Design of a nanobody against ATP synthase F1 subunit epsilon

Target, ATP synthase F1 subunit epsilon from Bacteroidota: MKLEIITPEQIVFSGEVSLVTVPGTKGRFTILEHHAPIISSLDAGIITYRVDGNDVNIQSGGGFLEMSNNLISIAVESIDE

Starting nanobody, numbered sequentially along the chain: QVQLVESGGGLVQPGGSLRLSCAASRSLSRFLRIGWYRQAPGKERESVASHILGSMIFYADSVKGRFTISRDNAKNTVYLQMNSLKPEDTAVYYCTTLERGADELSWGQGTQVTVSS

Predicted structure:
Amino acid sequence: MKLEIITPEQIVFSGEVSLVTVPGTKGRFTILEHHAPIISSLDAGIITYRVDGNDVNIQSGGGFLEMSNNLISIAVESIDE
Amino acid sequence: QVQLVESGGGLVQPGGSLRLSCAASRSLSRFLRIGWYRQAPGKERESVASHILGSMIFYADSVKGRFTISRDNAKNTVYLQMNSLKPEDTAVYYCTTLERGADELSWGQGTQVTVSS
């Protein structure tokens, strides 16, 4: 599945992933391949995505996630470097 | 519960233009995302154009260069200027929003756009 993570200032990541875990409004949840379409606000916290078996963590300031057609779009207000 | 009222749909010839409006019952600053989806007969709903996090703008590839999203914050209104319309643009257009803290979209009732000779 494809993942795009952006802020107003930059593209943080664009590429193929096997999972994404996000800090949703009701707690953290994980999106896998063929997940049903979803949209959700995201709390500030760690976004984790897996590329080629390796997990990458991004600390974000919150935003939202939308998934449809096996594309996950995440827009966040900020990231910590 | 936010209310979204669309207007500006109608019948137009190919190559023509329409401007859609969406009036929101709340300040636009409350929305993480506000914009437009469309659903053509027999197809799934698709995102067309959106304001994201106040400053970013998304366009679907199929409308890029032909459609322009804009907003008037004083009127709590978002606009979609649709130029160079094609028969493929025929759909019900929905204003949609994601309020901060929500986990589902809010939808207007939709406005029909028909592009036919």

All structures and outcomes here were predicted by computer, and none was tested experimentally.

With L98Y+L105E, both in CDR3, the binder likely ranked below the starting nanobody, which served as the reference. The leucines had rested against target I39, with binder L98 also reaching target F64. The variant settled into a different pose, where Y98 hydrogen-bonded to target E4 and lay against target I11, which binder E105 only grazed. Added bulk or charge may have spoiled the original hydrophobic fit.

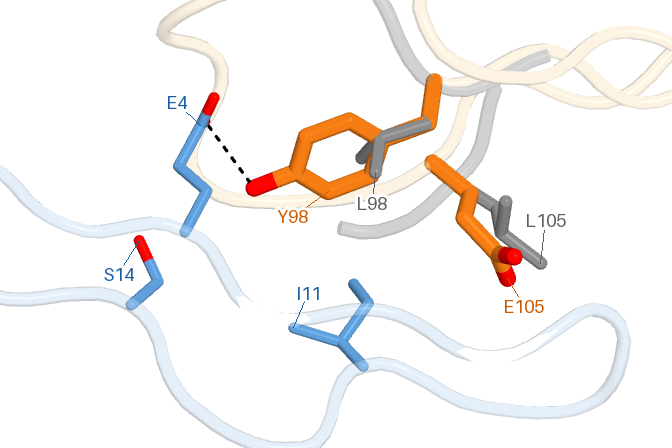
L98Y+L105E near target E4, I11 and S14, with the old binder laid onto the new pose, old side chains in gray, new ones in orange and target residues in blue. In every panel, a dashed line is a polar contact in that particular model; some don't hold up in repeat predictions, and the text doesn't count them.

The sequence containing L32M+D103P was predicted to bind more loosely than the reference. In CDR1, M32 kept the leucine's contact with target F64 but exchanged target S41 for G63. In CDR3, proline gave up the aspartate's salt bridge to target K26 and its packing against S40. Binder E99 and G101 also lost their backbone hydrogen bonds to target S41, suggesting a disturbed loop.

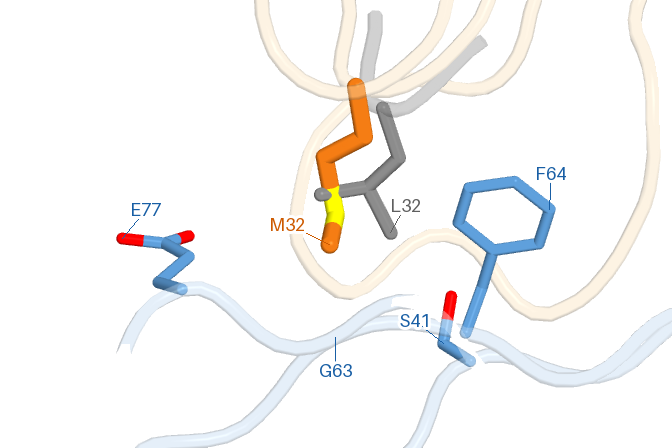
L32M beside target S41, G63, F64 and E77.

Against the target, the R33K+S55D variant performed better than the reference in the prediction. K33 in CDR1 did what arginine had done, lying against target F64 and pairing with target E66. In CDR2, S55 had only brushed target P8, and D55 made no lasting contact. The contacts did not explain the gain. Both changes were carried forward into the new reference.

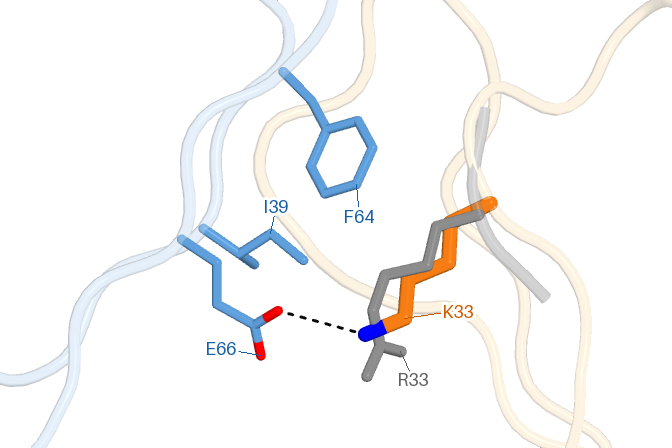
R33K with target I39, F64 and E66.

With E99W+G101L in CDR3, the binder likely ranked far below the reference. Both original residues had hydrogen-bonded to target S41 through their backbones, and the variant could not be placed reliably. Such bonds depend on the precise path of a loop, which either large side chain could have altered.

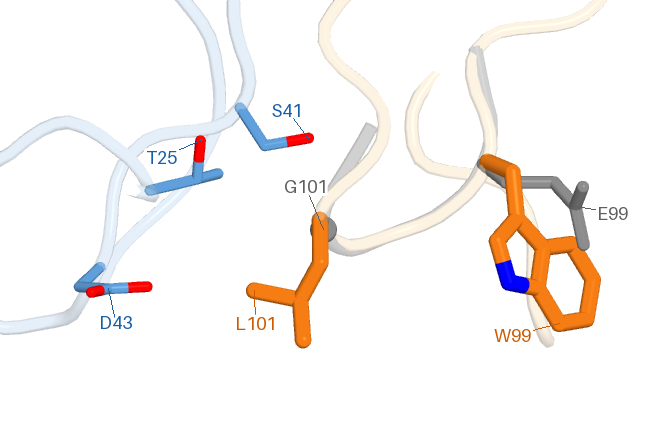
E99W+G101L laid onto the earlier design's pose, near target T25, S41 and D43.

The sequence containing K33T was expected to bind much more loosely, and no dependable binding pose emerged. Threonine is short and neutral, so it probably could replace neither the lysine's salt bridge to target E66 nor the packing of its long carbon chain against target F64.

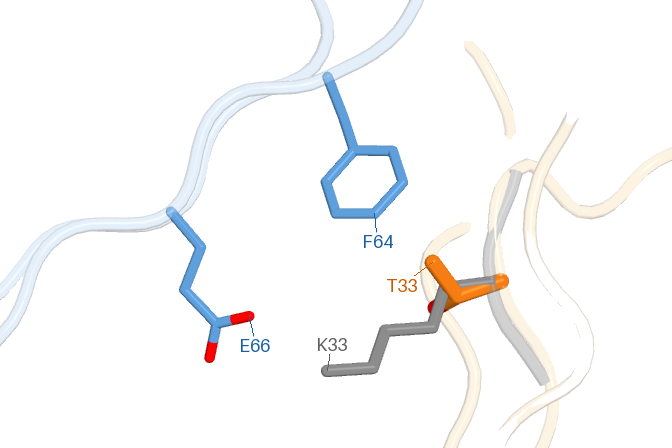
K33T laid onto the earlier design's pose, beside target F64 and E66.

The L98V variant was computed to perform far worse than the reference. Where leucine had sat firmly against target I39 and F64, valine only skimmed I39 and S41. Binder D103 also stopped packing against target S40. Hydrophobic character alone seemed insufficient, since valine is a carbon shorter and apparently could not reach the target's aromatic ring.

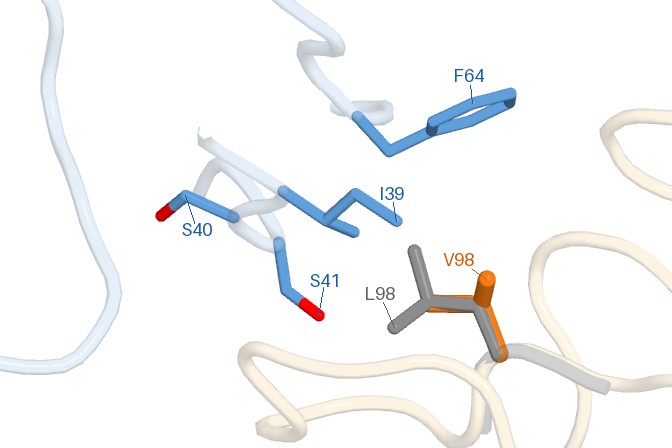
L98V among target I39, S40, S41 and F64.

With L32Y in CDR1, the binder likely ranked above the reference. Tyrosine retained the leucine's contacts with target S41 and F64 and extended onto G63, while binder L53 in CDR2 picked up target P8. Glycine leaves the target's backbone exposed, which may suit a broad, flat ring. This design became the reference, now carrying L32Y+R33K+S55D.

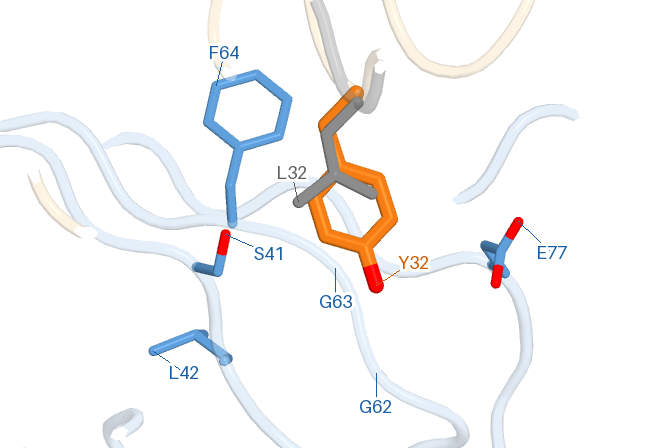
L32Y with target S41, G63, F64 and their neighbors.

The sequence containing L98R was predicted to bind far more weakly than the new reference, and it had no reliable pose. The change put a long, charged side chain where leucine had met target I39 and F64. Burying a charge against these nonpolar residues would presumably be costly.

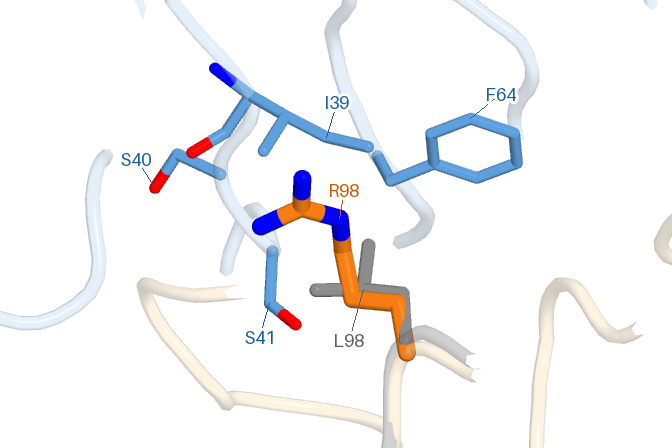
L98R laid onto the earlier design's pose, near target I39, S40, S41 and F64.

The I34M variant performed about on par with the reference in the prediction and was not kept. Neither isoleucine nor methionine at this CDR1 position made steady contact with the target, which may be why exchanging one hydrophobic side chain for another mattered little.

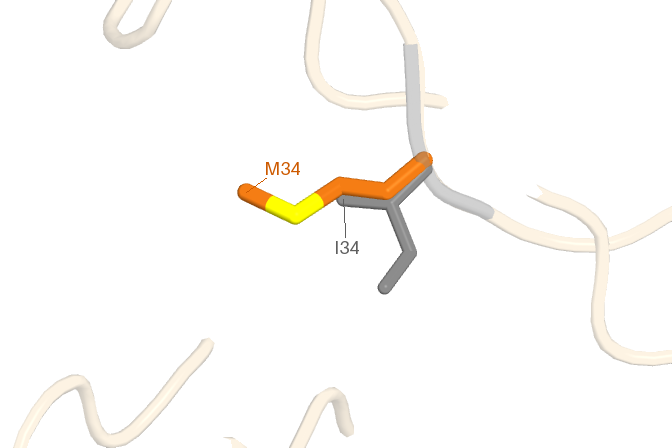
I34M, with no target residue close enough to be drawn.

With Y32E, the binder likely fell far below the reference. Glutamate hydrogen-bonded to target S41 and still touched G63, but no longer covered F64. Binder E99 and A102 each lost a backbone hydrogen bond to target S41, and binder L53 left target P8. The new polar contact seemed a poor trade for hydrophobic packing, and it may have competed with CDR3 for the same serine.

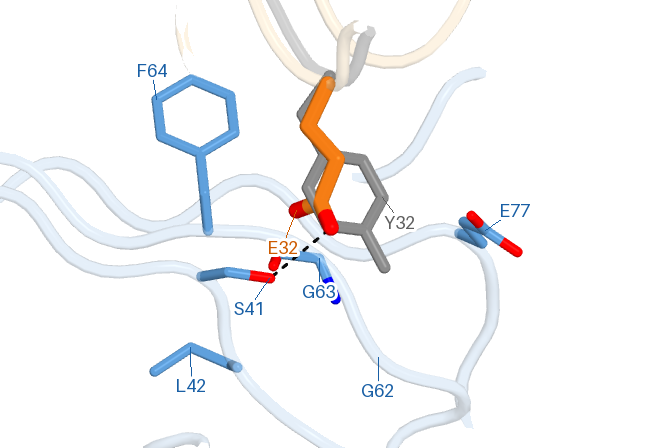
Y32E with target S41, G63, F64 and their neighbors.

The sequence containing Y32V+K33Q was modelled as binding much more loosely, with no trustworthy placement on the target. Both original side chains had leaned on target F64. Valine offers less surface than tyrosine, and neutral glutamine cannot form the salt bridge to target E66, so either change could have contributed.

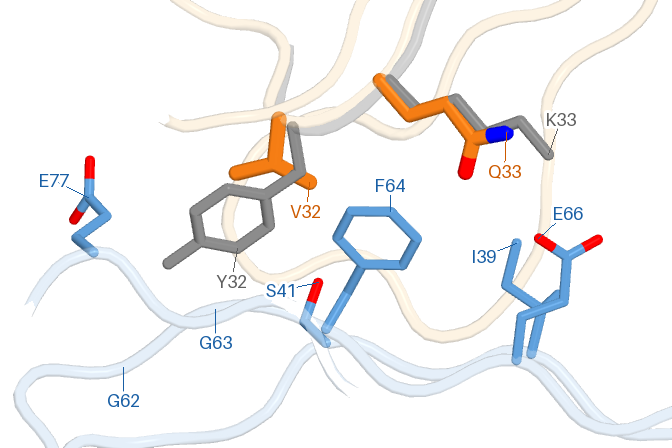
Y32V+K33Q laid onto the earlier design's pose, near target S41, G63, F64 and E66.

Against the target, the L98S variant was predicted to fare far worse than the reference, and its pose was uncertain. Small, polar serine probably could not cover target I39 and F64 as leucine had. This agreed with the valine and arginine designs, which pointed to a need for both reach and nonpolar character.

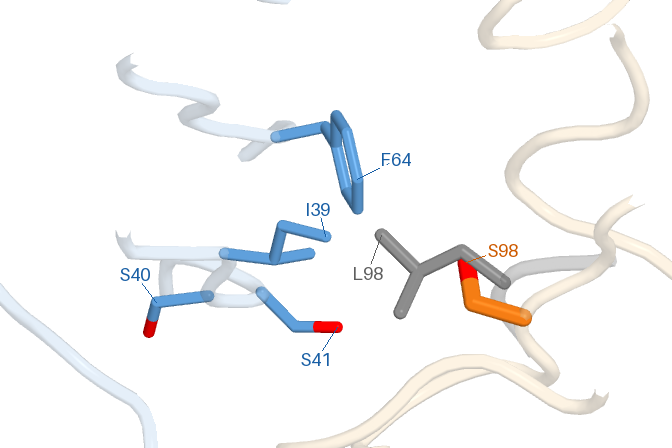
L98S with target I39, S40, S41 and F64.

With R100Y in CDR3, the binder likely ranked far beneath the reference. Arginine had formed a salt bridge with target E77, whereas tyrosine made only glancing contact with that residue and target S41. The lost charge pair was the probable cause, as the ring found no substantial packing to compensate.

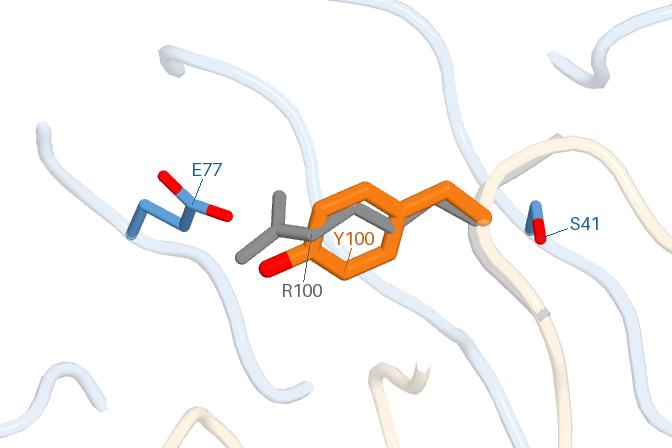
R100Y beside target S41 and E77.

The sequence containing L98E+A102F was expected to bind far less tightly, and no convincing complex was obtained. Glutamate brought a charge to the position facing target I39 and F64. Phenylalanine added bulk where binder A102 had hydrogen-bonded to target S41, backbone to backbone. Earlier designs suggested that losing L98 could be enough, leaving the effect of A102F unknown.

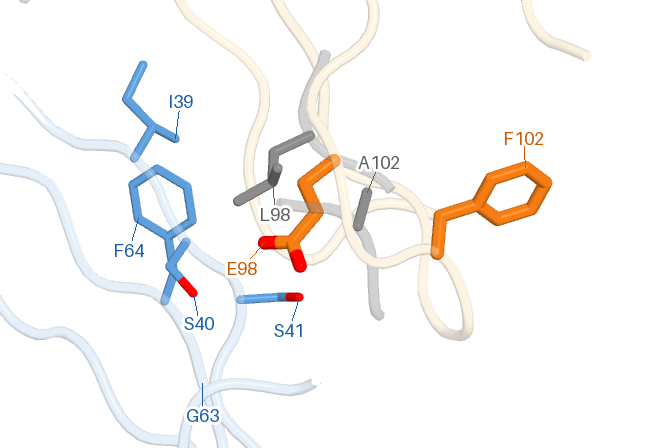
L98E+A102F laid onto the earlier design's pose, near target I39, S41 and F64.

The G101I variant performed much worse than the reference in the prediction. Isoleucine reached target T25, but the glycine's backbone hydrogen bond to target S41 disappeared, and the backbone of binder R100 bonded to that serine instead. Glycine may allow a tight turn in CDR3 that a beta-branched residue resists.

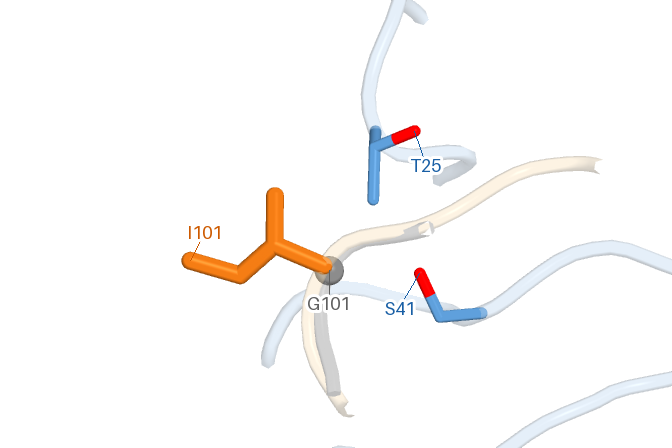
G101I beside target T25 and S41.

With K33R+A102V, the binder likely ranked far below the reference. The restored arginine kept the contacts with target F64 and E66 and added I39. Binder V102 preserved the alanine's backbone bonds to target S41, and binder Y32 gained contact with target E77. These contacts did not account for the drop, and neither change had been tried alone.

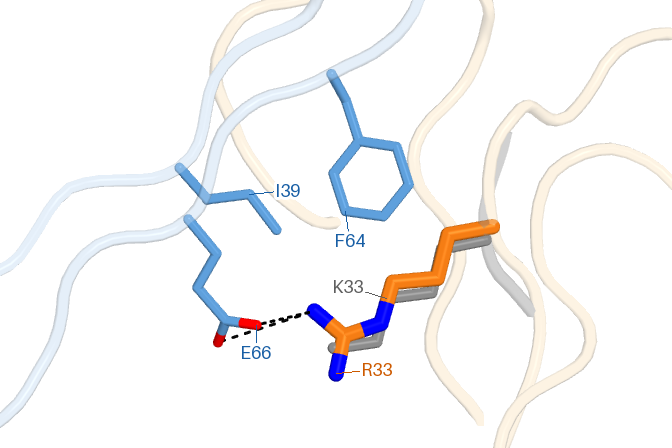
K33R with target I39, F64 and E66.

The sequence containing D103E+L105V in CDR3 was predicted to bind much more loosely. E103 kept the salt bridge to target K26, packed against that lysine and hydrogen-bonded to target T25, but lost the aspartate's contact with target S40. V105 still met target I39, and binder Y32 gained target E77. The longer acid or the shorter hydrophobic residue may have fitted less well, though the contacts gave no clear reason for so large a loss.

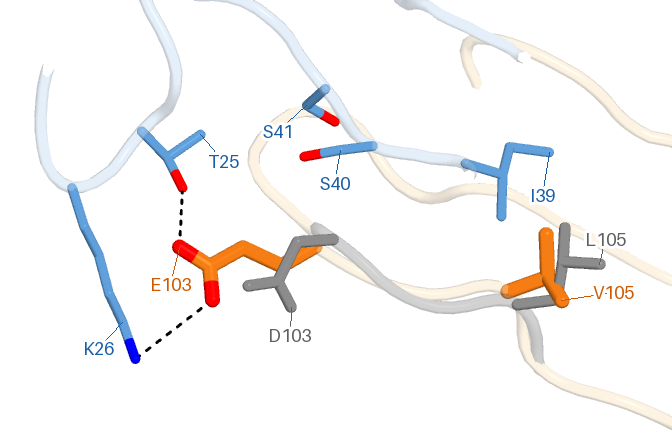
D103E+L105V with target T25, K26, I39, S40 and S41.

Against the target, the I57P+E104F variant was computed to perform better than the reference, and both changes were kept. Position 57 in CDR2 had no stable target contact before or after, and F104 in CDR3 only grazed target I39, as glutamate had. Binder L53 lost its contact with target E77. The contacts left the gain unexplained, although an effect on loop shape or stiffness was possible.

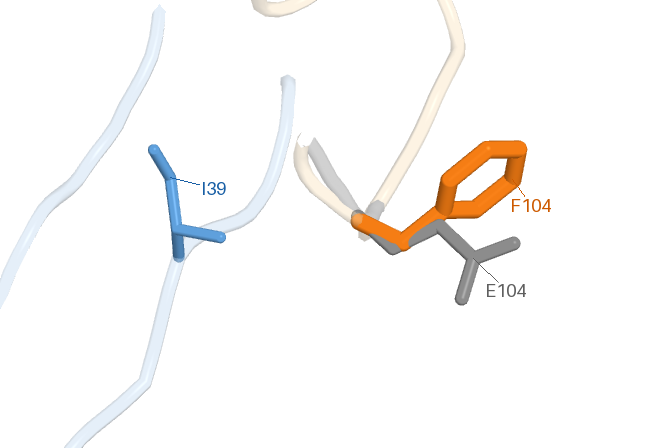
E104F beside target I39.

The best design overall carried L32Y+R33K+S55D+I57P+E104F. It was predicted to rank far above the starting nanobody, and its interface was modelled with confidence.

Final sequence: QVQLVESGGGLVQPGGSLRLSCAASRSLSRFYKIGWYRQAPGKERESVASHILGDMPFYADSVKGRFTISRDNAKNTVYLQMNSLKPEDTAVYYCTTLERGADFLSWGQGTQVTVSS

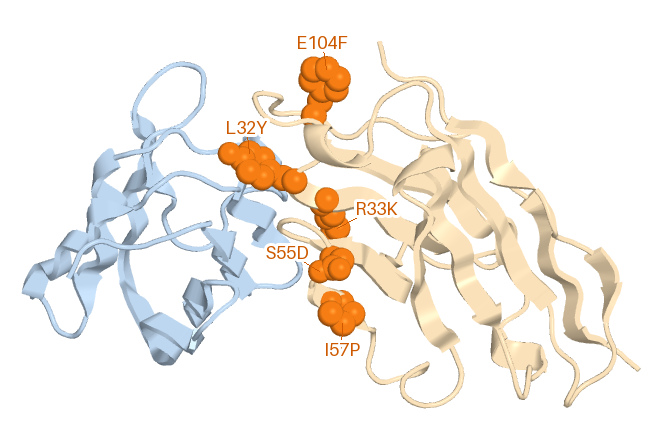
The whole final complex, with the target in pale blue, the binder in pale orange and the side chains that differ from the start as orange spheres.

Taken together, the predictions favored a binder that covered the hydrophobic strand residues I39 and F64 of the target. Binder L98 spanned both, and every design that replaced it ranked lower. Binder Y32, K33, I52 and L53 gathered around target F64, with tyrosine preferred to leucine or glutamate at position 32, while binder L105 met target I39. In CDR2, L53 extended the nonpolar contact to target P8, A75 and V76, and M56 to target I6 and P8, although neither binder position was varied.

Around that patch, the predictions favored complementary charges: binder K33 with target E66, binder R100 with target E77, and binder D103 with target K26. The binder's framework residue Y37 also hydrogen-bonded to target E66. Target S41 was held by the backbone of binder E99, G101 and A102, and the best designs kept positions 101 and 102 small. The changes to avoid, by these predictions, were a short or charged side chain at binder position 98, an acid at 32, loss of the positive charge at 33 or 100, and added bulk at 101.